Mutating a minibinder against a dCTP deaminase domain-containing protein

The target is a dCTP deaminase domain-containing protein from uncultured Duncaniella sp.

Target sequence: MDEFKIIDFGAKQLPVRMHDEDAGLDIFAPYDFTVRPHRCVVVELGFGVLLPPGYQASTKPRGSRGTKGLIPVDNPIDSNYRGVAHAVMWNVSENSITVREGERFCQLVVTPCVLGDWPVIKPTDAPESDRGTDGYGSTD

Starting binder: GLTKKETYKKLIKALRKELANSNYEVKIEKKTGGLIVEAAPEVVKKYFKAREKIMKEIEEEEEAAAS

Predicted complex (target, then binder):
């Protein structure tokens, strides 16, 4: 039985999947915050995540046009982290950006990740693939 | 034990030492008691590393005081 849970650290609004097919859970701003141009803000979210081993959670922009100039820095939350989650928001624009309490400003996306140490091989030990025959530099 | 606010006040004080000369500002958000940190992008990782170290030290101090 996998255990995907939200850990409540006193958030006023816990993250929610707004539509059944959304890749992630929308994250609500816990308070008003403003980010000056070219700076980051670290926002304590009031919740954490419980993930089985082999999964990570990260903050992603909302929508393909999350271009207000405020973007989440993609920092994974490991499956053994039990603390409060943070969102790091980077203002890449020339203007101060304000997010109001209760606005959805990013989303939480959970994906599998492959654990364990990965053996190191030489290029000559990699199996051939269909791409290898169509590889770059095969003009002769 | 320490309240969340008292803990974060200790954290803020220790951050001044740990992140001396780094481009950041920190305050305690009044409604939630959470931290708001605004920083130059290159400081963000330093902040998280410093926070983790200092919070562990504060927890150890609280455990020793409770013994």
């Amino acid at each position: 039985m996998d255990e995907f849970k939200i850990i409540d650290f006193g958030a006023k609004q816990l993250p929610v999947r707004m539509h059944d097919e959304d890749a992630g859970l929308d994250i609500f701003a816990p308070y008003d915050f403003t980010v000056r141009p070219h700076r980051c803000v670290v926002v304590e979210l009031g919740f954490g995540v419980l993930l089985p081993p082999g999964y990570q959670a990260s903050t992603k922009p909302r929508g393909s046009r999350g271009t207000k100039g405020l973007i989440p820095v993609d920092n994974p939350i490991d499956s053994n982290y039990r603390g409060v989650a943070h969102a790091v928001m980077w203002n890449v624009s020339e203007n101060s950006i304000t997010v109001r309490e209760g606005e959805r400003f990013c989303q939480l996306v959970v994906t599998p990740c492959v654990l364990g140490d990965w053996p190191v091989i030489k290029p000559t030990d990699a199996p051939e693939s269909d791409r290898g025959t169509d590889g770059y530099g095969s003009t002769d | 034990g320490l309240t969340k606010k008292e803990t974060y006040k200790k954290l803020i004080k220790a951050l001044r030492k740990e992140l001396a000369n780094s481009n950041y500002e920190v305050k305690i958000e009044k409604k939630t008691g959470g931290l708001i940190v605004e920083a130059a992008p290159e400081v963000v990782k330093k902040y998280f590393k410093a926070r983790e170290k200092i919070m562990k030290e504060i927890e150890e101090e609280e455990e020793a005081a409770a013994s």

All structures and binding outcomes here are computed predictions, with no experiment behind them.

1. Tyr24Arg is predicted to preserve the affinity of the starting binder, our baseline. Tyr24, on the binder's first strand, only grazes target Arg39, and arginine finds no lasting partner. Binder Lys4 loses its salt bridge to target Glu44 and binder Asn23 its hydrogen bond to Arg39, but new contacts, including a Glu25 backbone hydrogen bond to Arg39, may compensate. The baseline stays.

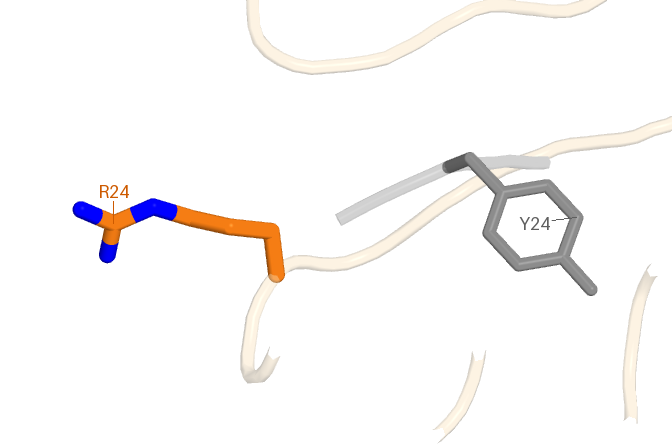
Tyr24Arg, with the old binder laid onto the new pose, the old side chain gray and the new one orange; target residues, blue in these close-ups, are too distant to appear. Each close-up shows one of several predicted models, with close polar atoms joined by dashes; some don't hold up in repeat predictions, and the text doesn't count them.

2. With Ala39Gln, the modelled interface is far worse than the baseline's. Ala39 sits on the binder's second strand and pairs backbone to backbone with target Cys40. The variant has no reliable pose, so I can only suspect that glutamine is too large for this close approach. Alanine stays.

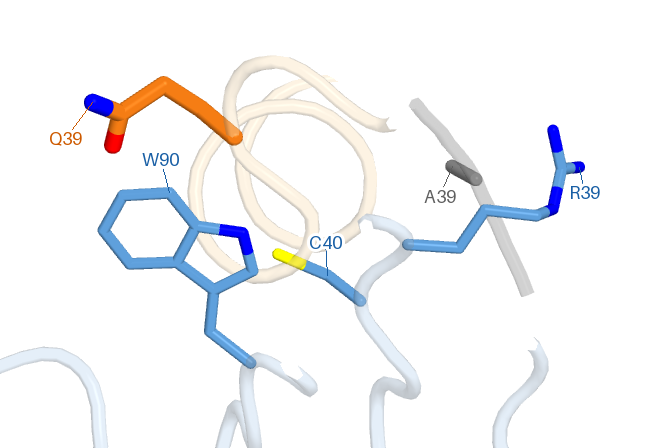
Ala39Gln laid onto the earlier design's pose, with target Arg39, Cys40 and Trp90.

3. The Leu35Gln variant is expected to bind much more weakly, and is dropped. Leu35, also on the second strand, hydrogen-bonds through its backbone to target Tyr31 and Glu44. Glutamine could make the same bonds, yet no convincing pose emerges. Perhaps the hydrophobic side chain helps hold the strand in place.

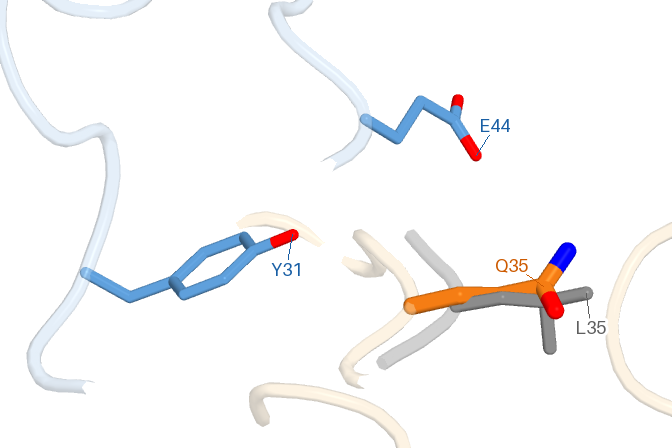
Leu35Gln with target Tyr31 and Glu44.

4. With Val37Tyr/Glu38Asp/Ala39His, the predicted grip loosens sharply. Binder Val37 pairs with the backbone of target Val42 and packs against it; tyrosine gives up both for contact with target Val41. Asp38 keeps only the first of glutamate's salt bridges to target Arg36 and Arg39, while His39 stays paired with target Cys40. The binder shifts, its first helix leaving target Glu44 for Phe9 and Gly10. Disturbed strand pairing is a plausible cause, but no single mutation can be blamed, and none is kept.

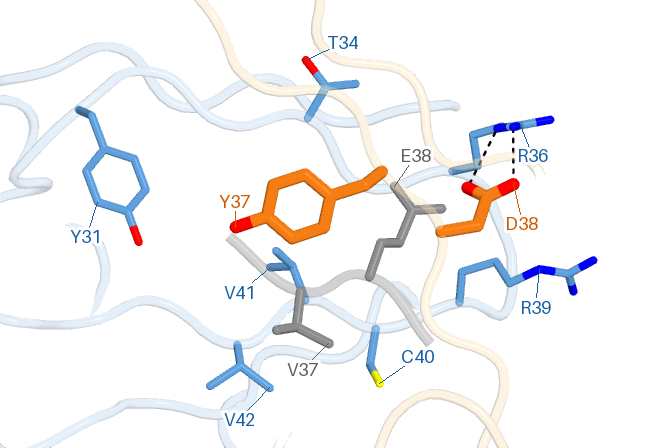
Glu38Asp and Val37Tyr with target Tyr31, Thr34, Arg36, Arg39, Cys40, Val41 and Val42.

5. Ala39Ile is predicted to reduce affinity relative to the baseline. Isoleucine keeps the backbone pairing with target Cys40 and adds packing there, but binder Leu35 loses its backbone hydrogen bond to target Glu44. Taken with the glutamine and histidine variants, this suggests that bulk at position 39 keeps the strand from seating properly. Alanine stays.

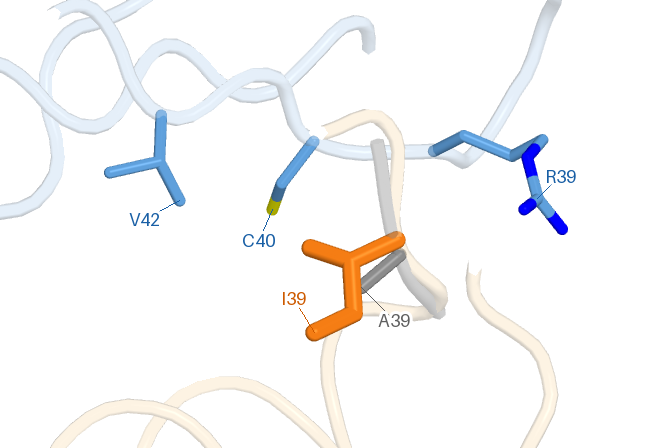
Ala39Ile with target Arg39, Cys40 and Val42.

6. Glu38Asp alone gives an interface that is likely better than the baseline's. Aspartate keeps the salt bridges to target Arg36 and Arg39, and trades glutamate's packing on them for a backbone hydrogen bond to Arg39 and contact with target Val41. Binder Ile36 also reaches Val41, although binder Glu25 lets go of Arg36. The shorter acid seems to fit more snugly, which points to the other two mutations as the trouble in candidate 4. This becomes the baseline.

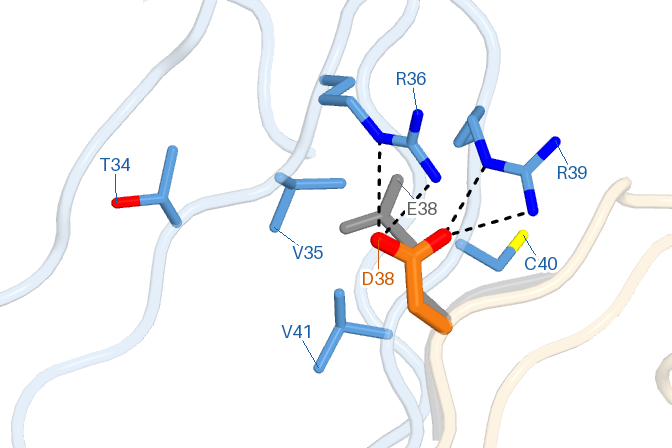
Glu38Asp with target Thr34, Val35, Arg36, Arg39, Cys40 and Val41.

7. The Lys13Pro variant is computed to bind worse, and is set aside. Neither residue makes steady contact with the target, so the contacts offer no explanation. Proline within the first helix removes a backbone hydrogen-bond donor and may distort the fold.

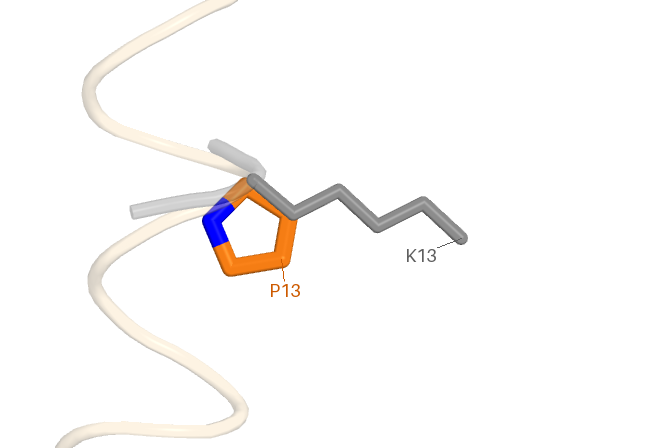
Lys13Pro, with no target residue near enough to draw.

8. With Gly34Leu/Ala40Gly/Val44Ser, the modelled grip loosens greatly. In the baseline, Gly34 on the second strand brushes target Glu44, Ala40 in the following loop brushes target Arg39, and Val44 on the second helix packs against target Cys40 and Val88. The variant has no trustworthy pose. Crowding at 34, flexibility at 40 or lost hydrophobic packing at 44 could each contribute, and all three are discarded.

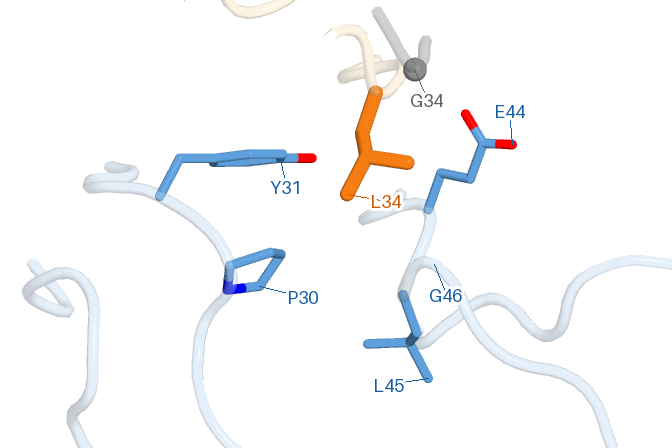
Gly34Leu with target Pro30, Tyr31, Glu44, Leu45 and Gly46.

9. Glu29Val is predicted to cut affinity severely. Glu29, on the first strand, lies against target Tyr31, and the shorter, branched valine makes no steady contact. The salt bridges from binder Lys4 to target Glu44 and binder Lys31 to target Glu101 also disappear. Glutamate may help position this end of the binder, and it stays.

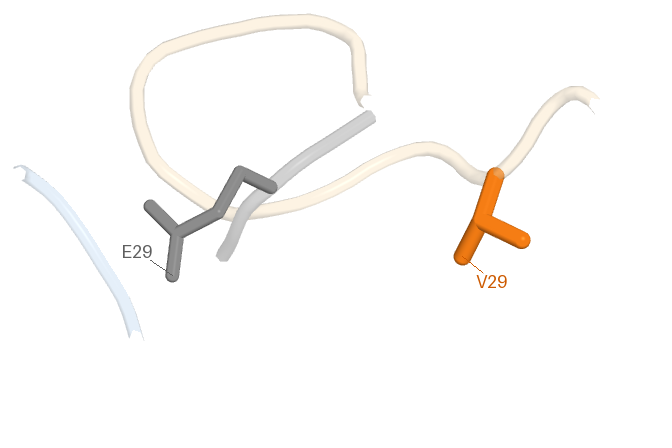
Glu29Val, with the old binder laid onto the new pose and no target residue in range.

10. For Tyr24Trp, the predicted interface is about as good as the baseline's. Tryptophan, like tyrosine, only skims target Arg39. Binder Arg51 gains a salt bridge to target Glu44, while binder Asp38 loses its backbone hydrogen bond to Arg39. As with arginine earlier, position 24 appears to matter little. Tyrosine stays.

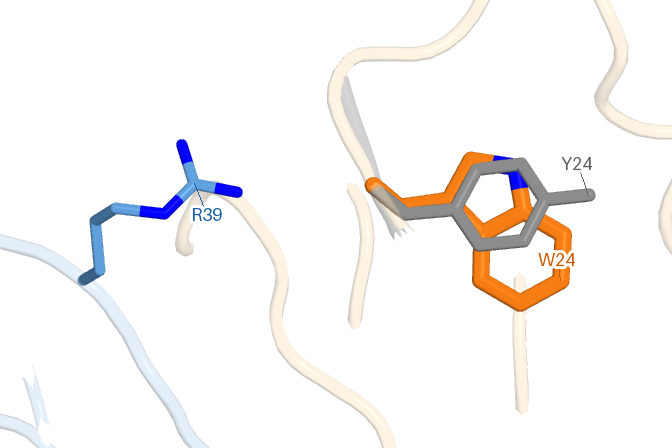
Tyr24Trp with target Arg39.

11. The Asn23Met variant is expected to bind far worse. Asn23, in the loop before the first strand, hydrogen-bonds to target Arg39; methionine cannot replace that bond and makes no steady contact. New packing by binder Tyr24 on Arg39 does not rescue it. I infer a preference for a polar partner here, though candidate 1 lost the same bond harmlessly, so the loop's shape may matter too. The baseline stands.

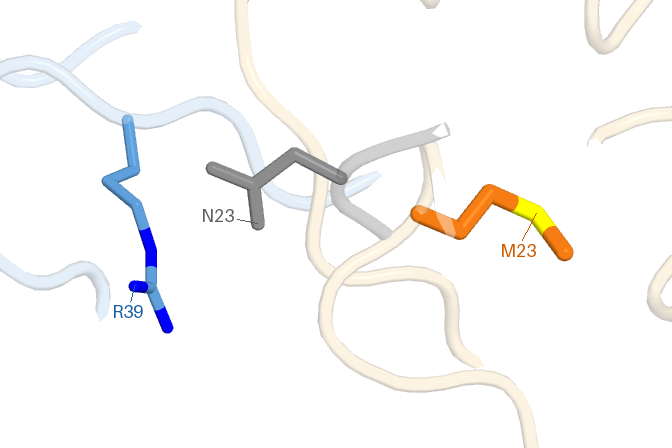
Asn23Met with target Arg39.

12. With Gly34His/Val37Tyr/Arg51Met, the computed grip weakens drastically, and the baseline stays. Gly34 lies near target Glu44, Val37 pairs with target Val42, and Arg51 on the second helix lightly touches target Glu44, Val84 and His86. No dependable pose remains to inspect. Enlarging 34 or 37 also accompanies large losses in candidates 8 and 4, which suggests crowding, though neither position is tested alone.

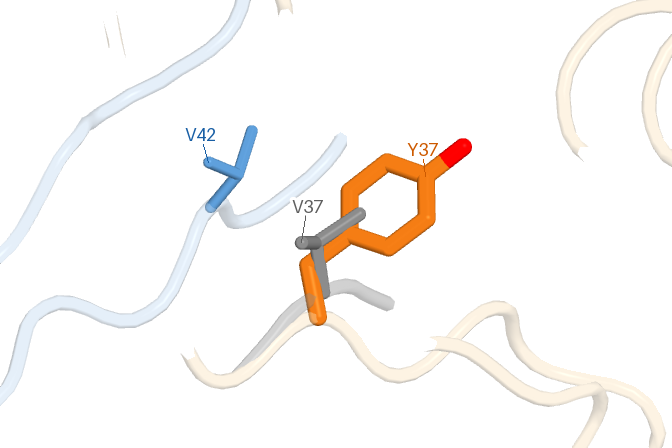
Val37Tyr with target Val42.

13. Asn21Gly/Asn23Asp/Lys45Pro is predicted to enhance affinity. Asp23 turns the hydrogen bond to target Arg39 into a salt bridge, giving that arginine a second acidic partner alongside binder Asp38. Loop position 21 and position 45 in the second helix make no steady target contact before or after. Binder Leu35 gains a backbone hydrogen bond to target Tyr31, while binder Pro41 leaves target Trp90. The new charge pair is the likeliest reason, but it is not isolated. All three mutations enter the baseline.

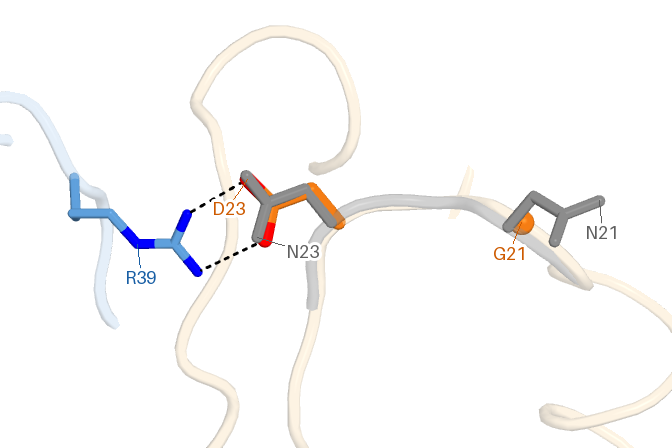
Asn23Asp and Asn21Gly with target Arg39.

14. The interface of Asp23Thr/Glu29Lys/Val44Ile is likely much worse than the new baseline's. Thr23 loses the salt bridge to target Arg39, and Lys29 loses the packing on target Tyr31, whereas Ile44 still rests on target Cys40 and Val88. Binder Lys27 also comes close to the like-charged target Arg36. The losses at 23 and 29 echo the single mutations there, but their shares cannot be separated. Nothing is kept.

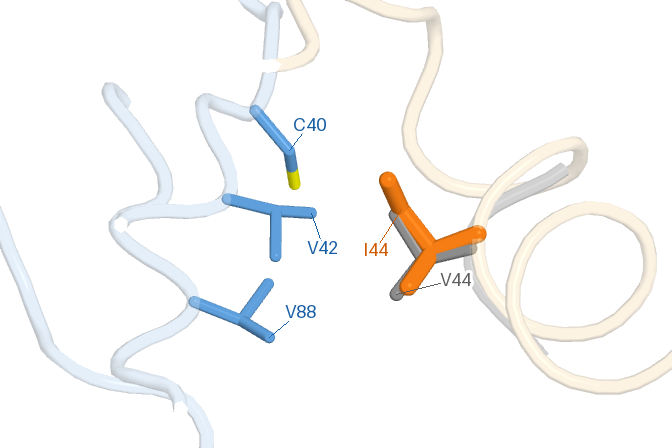
Val44Ile with target Cys40, Val42 and Val88.

15. The Ala20Val variant is predicted to bind no differently, so alanine stays. This loop position has no steady target contact with either side chain. Binder Leu35 loses its backbone hydrogen bond to target Tyr31, apparently at little cost.

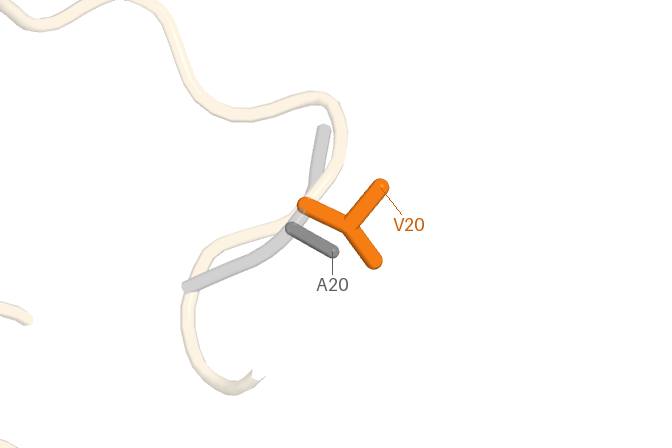
Ala20Val, with no target residue close enough to show.

16. With Ser22Glu, the modelled grip neither tightens nor loosens. Neither residue engages the target, and the same Leu35 bond drops out. Although it sits next to binder Asp23, the added acid finds no partner, suggesting that negative charge helps only where it reaches one. Serine stays.

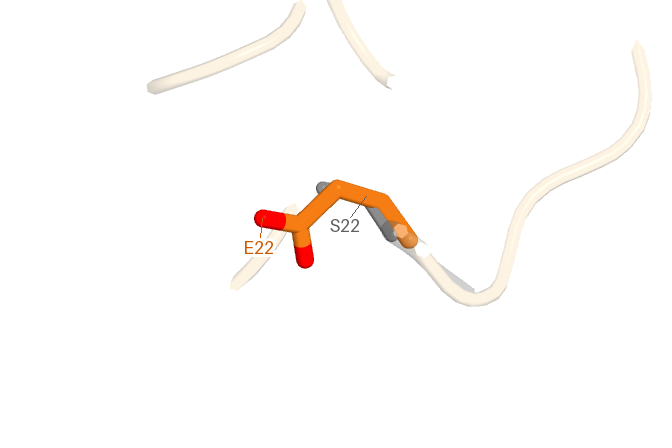
Ser22Glu, with no target residue within drawing distance.

17. Lys4Asn/Asp23Gln/Ile36Val is predicted to lower affinity. Asn4, on the first helix, loses the salt bridge to target Glu44, and Gln23 only grazes target Arg39. Val36, on the second strand, keeps target Tyr31 but no longer reaches Val41. Binder Arg51 picks up Glu44, seemingly too little to offset three trimmed contacts, any of which could matter. The baseline is retained.

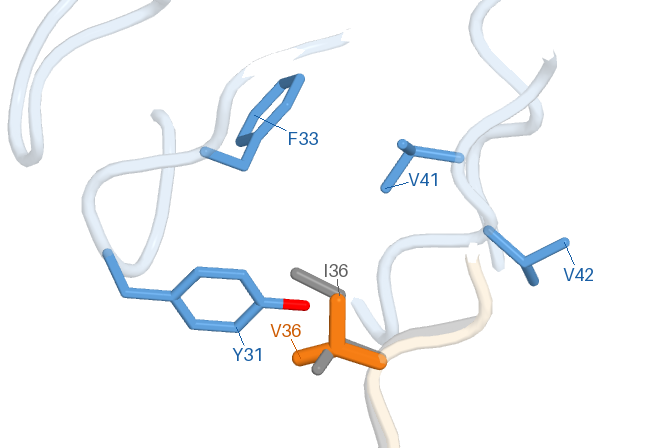
Ile36Val with target Tyr31, Phe33, Val41 and Val42.

18. For Asp23Asn/Asp38Glu/Val43Met, the computed interface is far worse than the baseline's. Asn23 returns to a hydrogen bond with target Arg39. Glu38 still bridges target Arg36 and Arg39 but loses target Val41, and position 43 on the second helix has no steady contact either way. Undoing both aspartates plausibly hurts, although several contacts are gained elsewhere and a structural effect of Met43 cannot be excluded. The candidate is dropped.

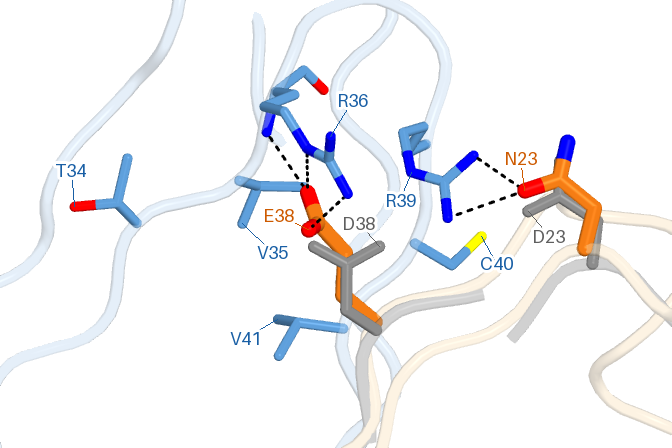
Asp38Glu and Asp23Asn with target Thr34, Val35, Arg36, Arg39, Cys40 and Val41.

The best design is candidate 13, which carries Asn21Gly/Asn23Asp/Glu38Asp/Lys45Pro. It is predicted to bind better than the starting binder, with a confidently modelled interface.

Final binder: GLTKKETYKKLIKALRKELAGSDYEVKIEKKTGGLIVDAAPEVVPKYFKAREKIMKEIEEEEEAAAS

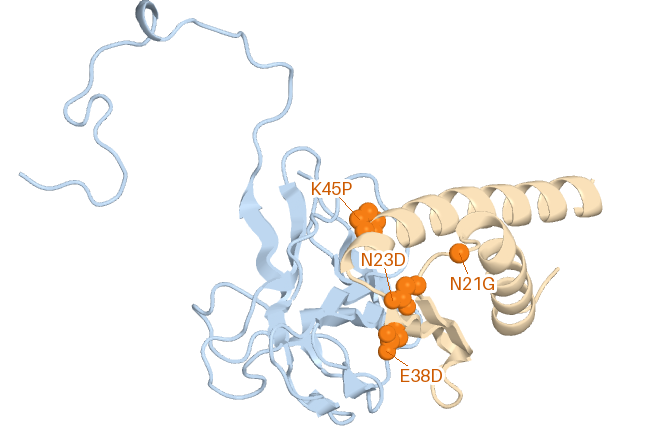
The final complex, with the target pale blue, the binder pale orange and the side chains that differ from the start as orange spheres.

The predictions favor a binder that pairs a strand with the target's Cys40 to Glu44 stretch, with compact Val37 and Ala39 making the backbone bonds and Leu35 and Gly34 left intact. They favor short acids facing the target's arginines: Asp38 for Arg36 and Arg39, which is supported by a single mutation, and Asp23 for Arg39, which is supported only in combination.

Around that strand, the favored design places Glu29, Thr32 and Ile36 against target Tyr31, with Ile36 also on target Val41. Hydrophobic Pro41, Val44 and Phe48 cover the target patch formed by His38, Cys40, Val42, His86 and Val88. At the edges, binder Lys4 and Tyr8 meet target Glu44, and binder Lys31 meets target Glu101.

Binder positions 20, 22 and 24 tolerate the mutations tried, without predicted gain. The models argue against bulk at 39 and probably at 34 and 37, against replacing Leu35 with a polar residue, against giving up Glu29 or Asp23, and against proline in the middle of the first helix.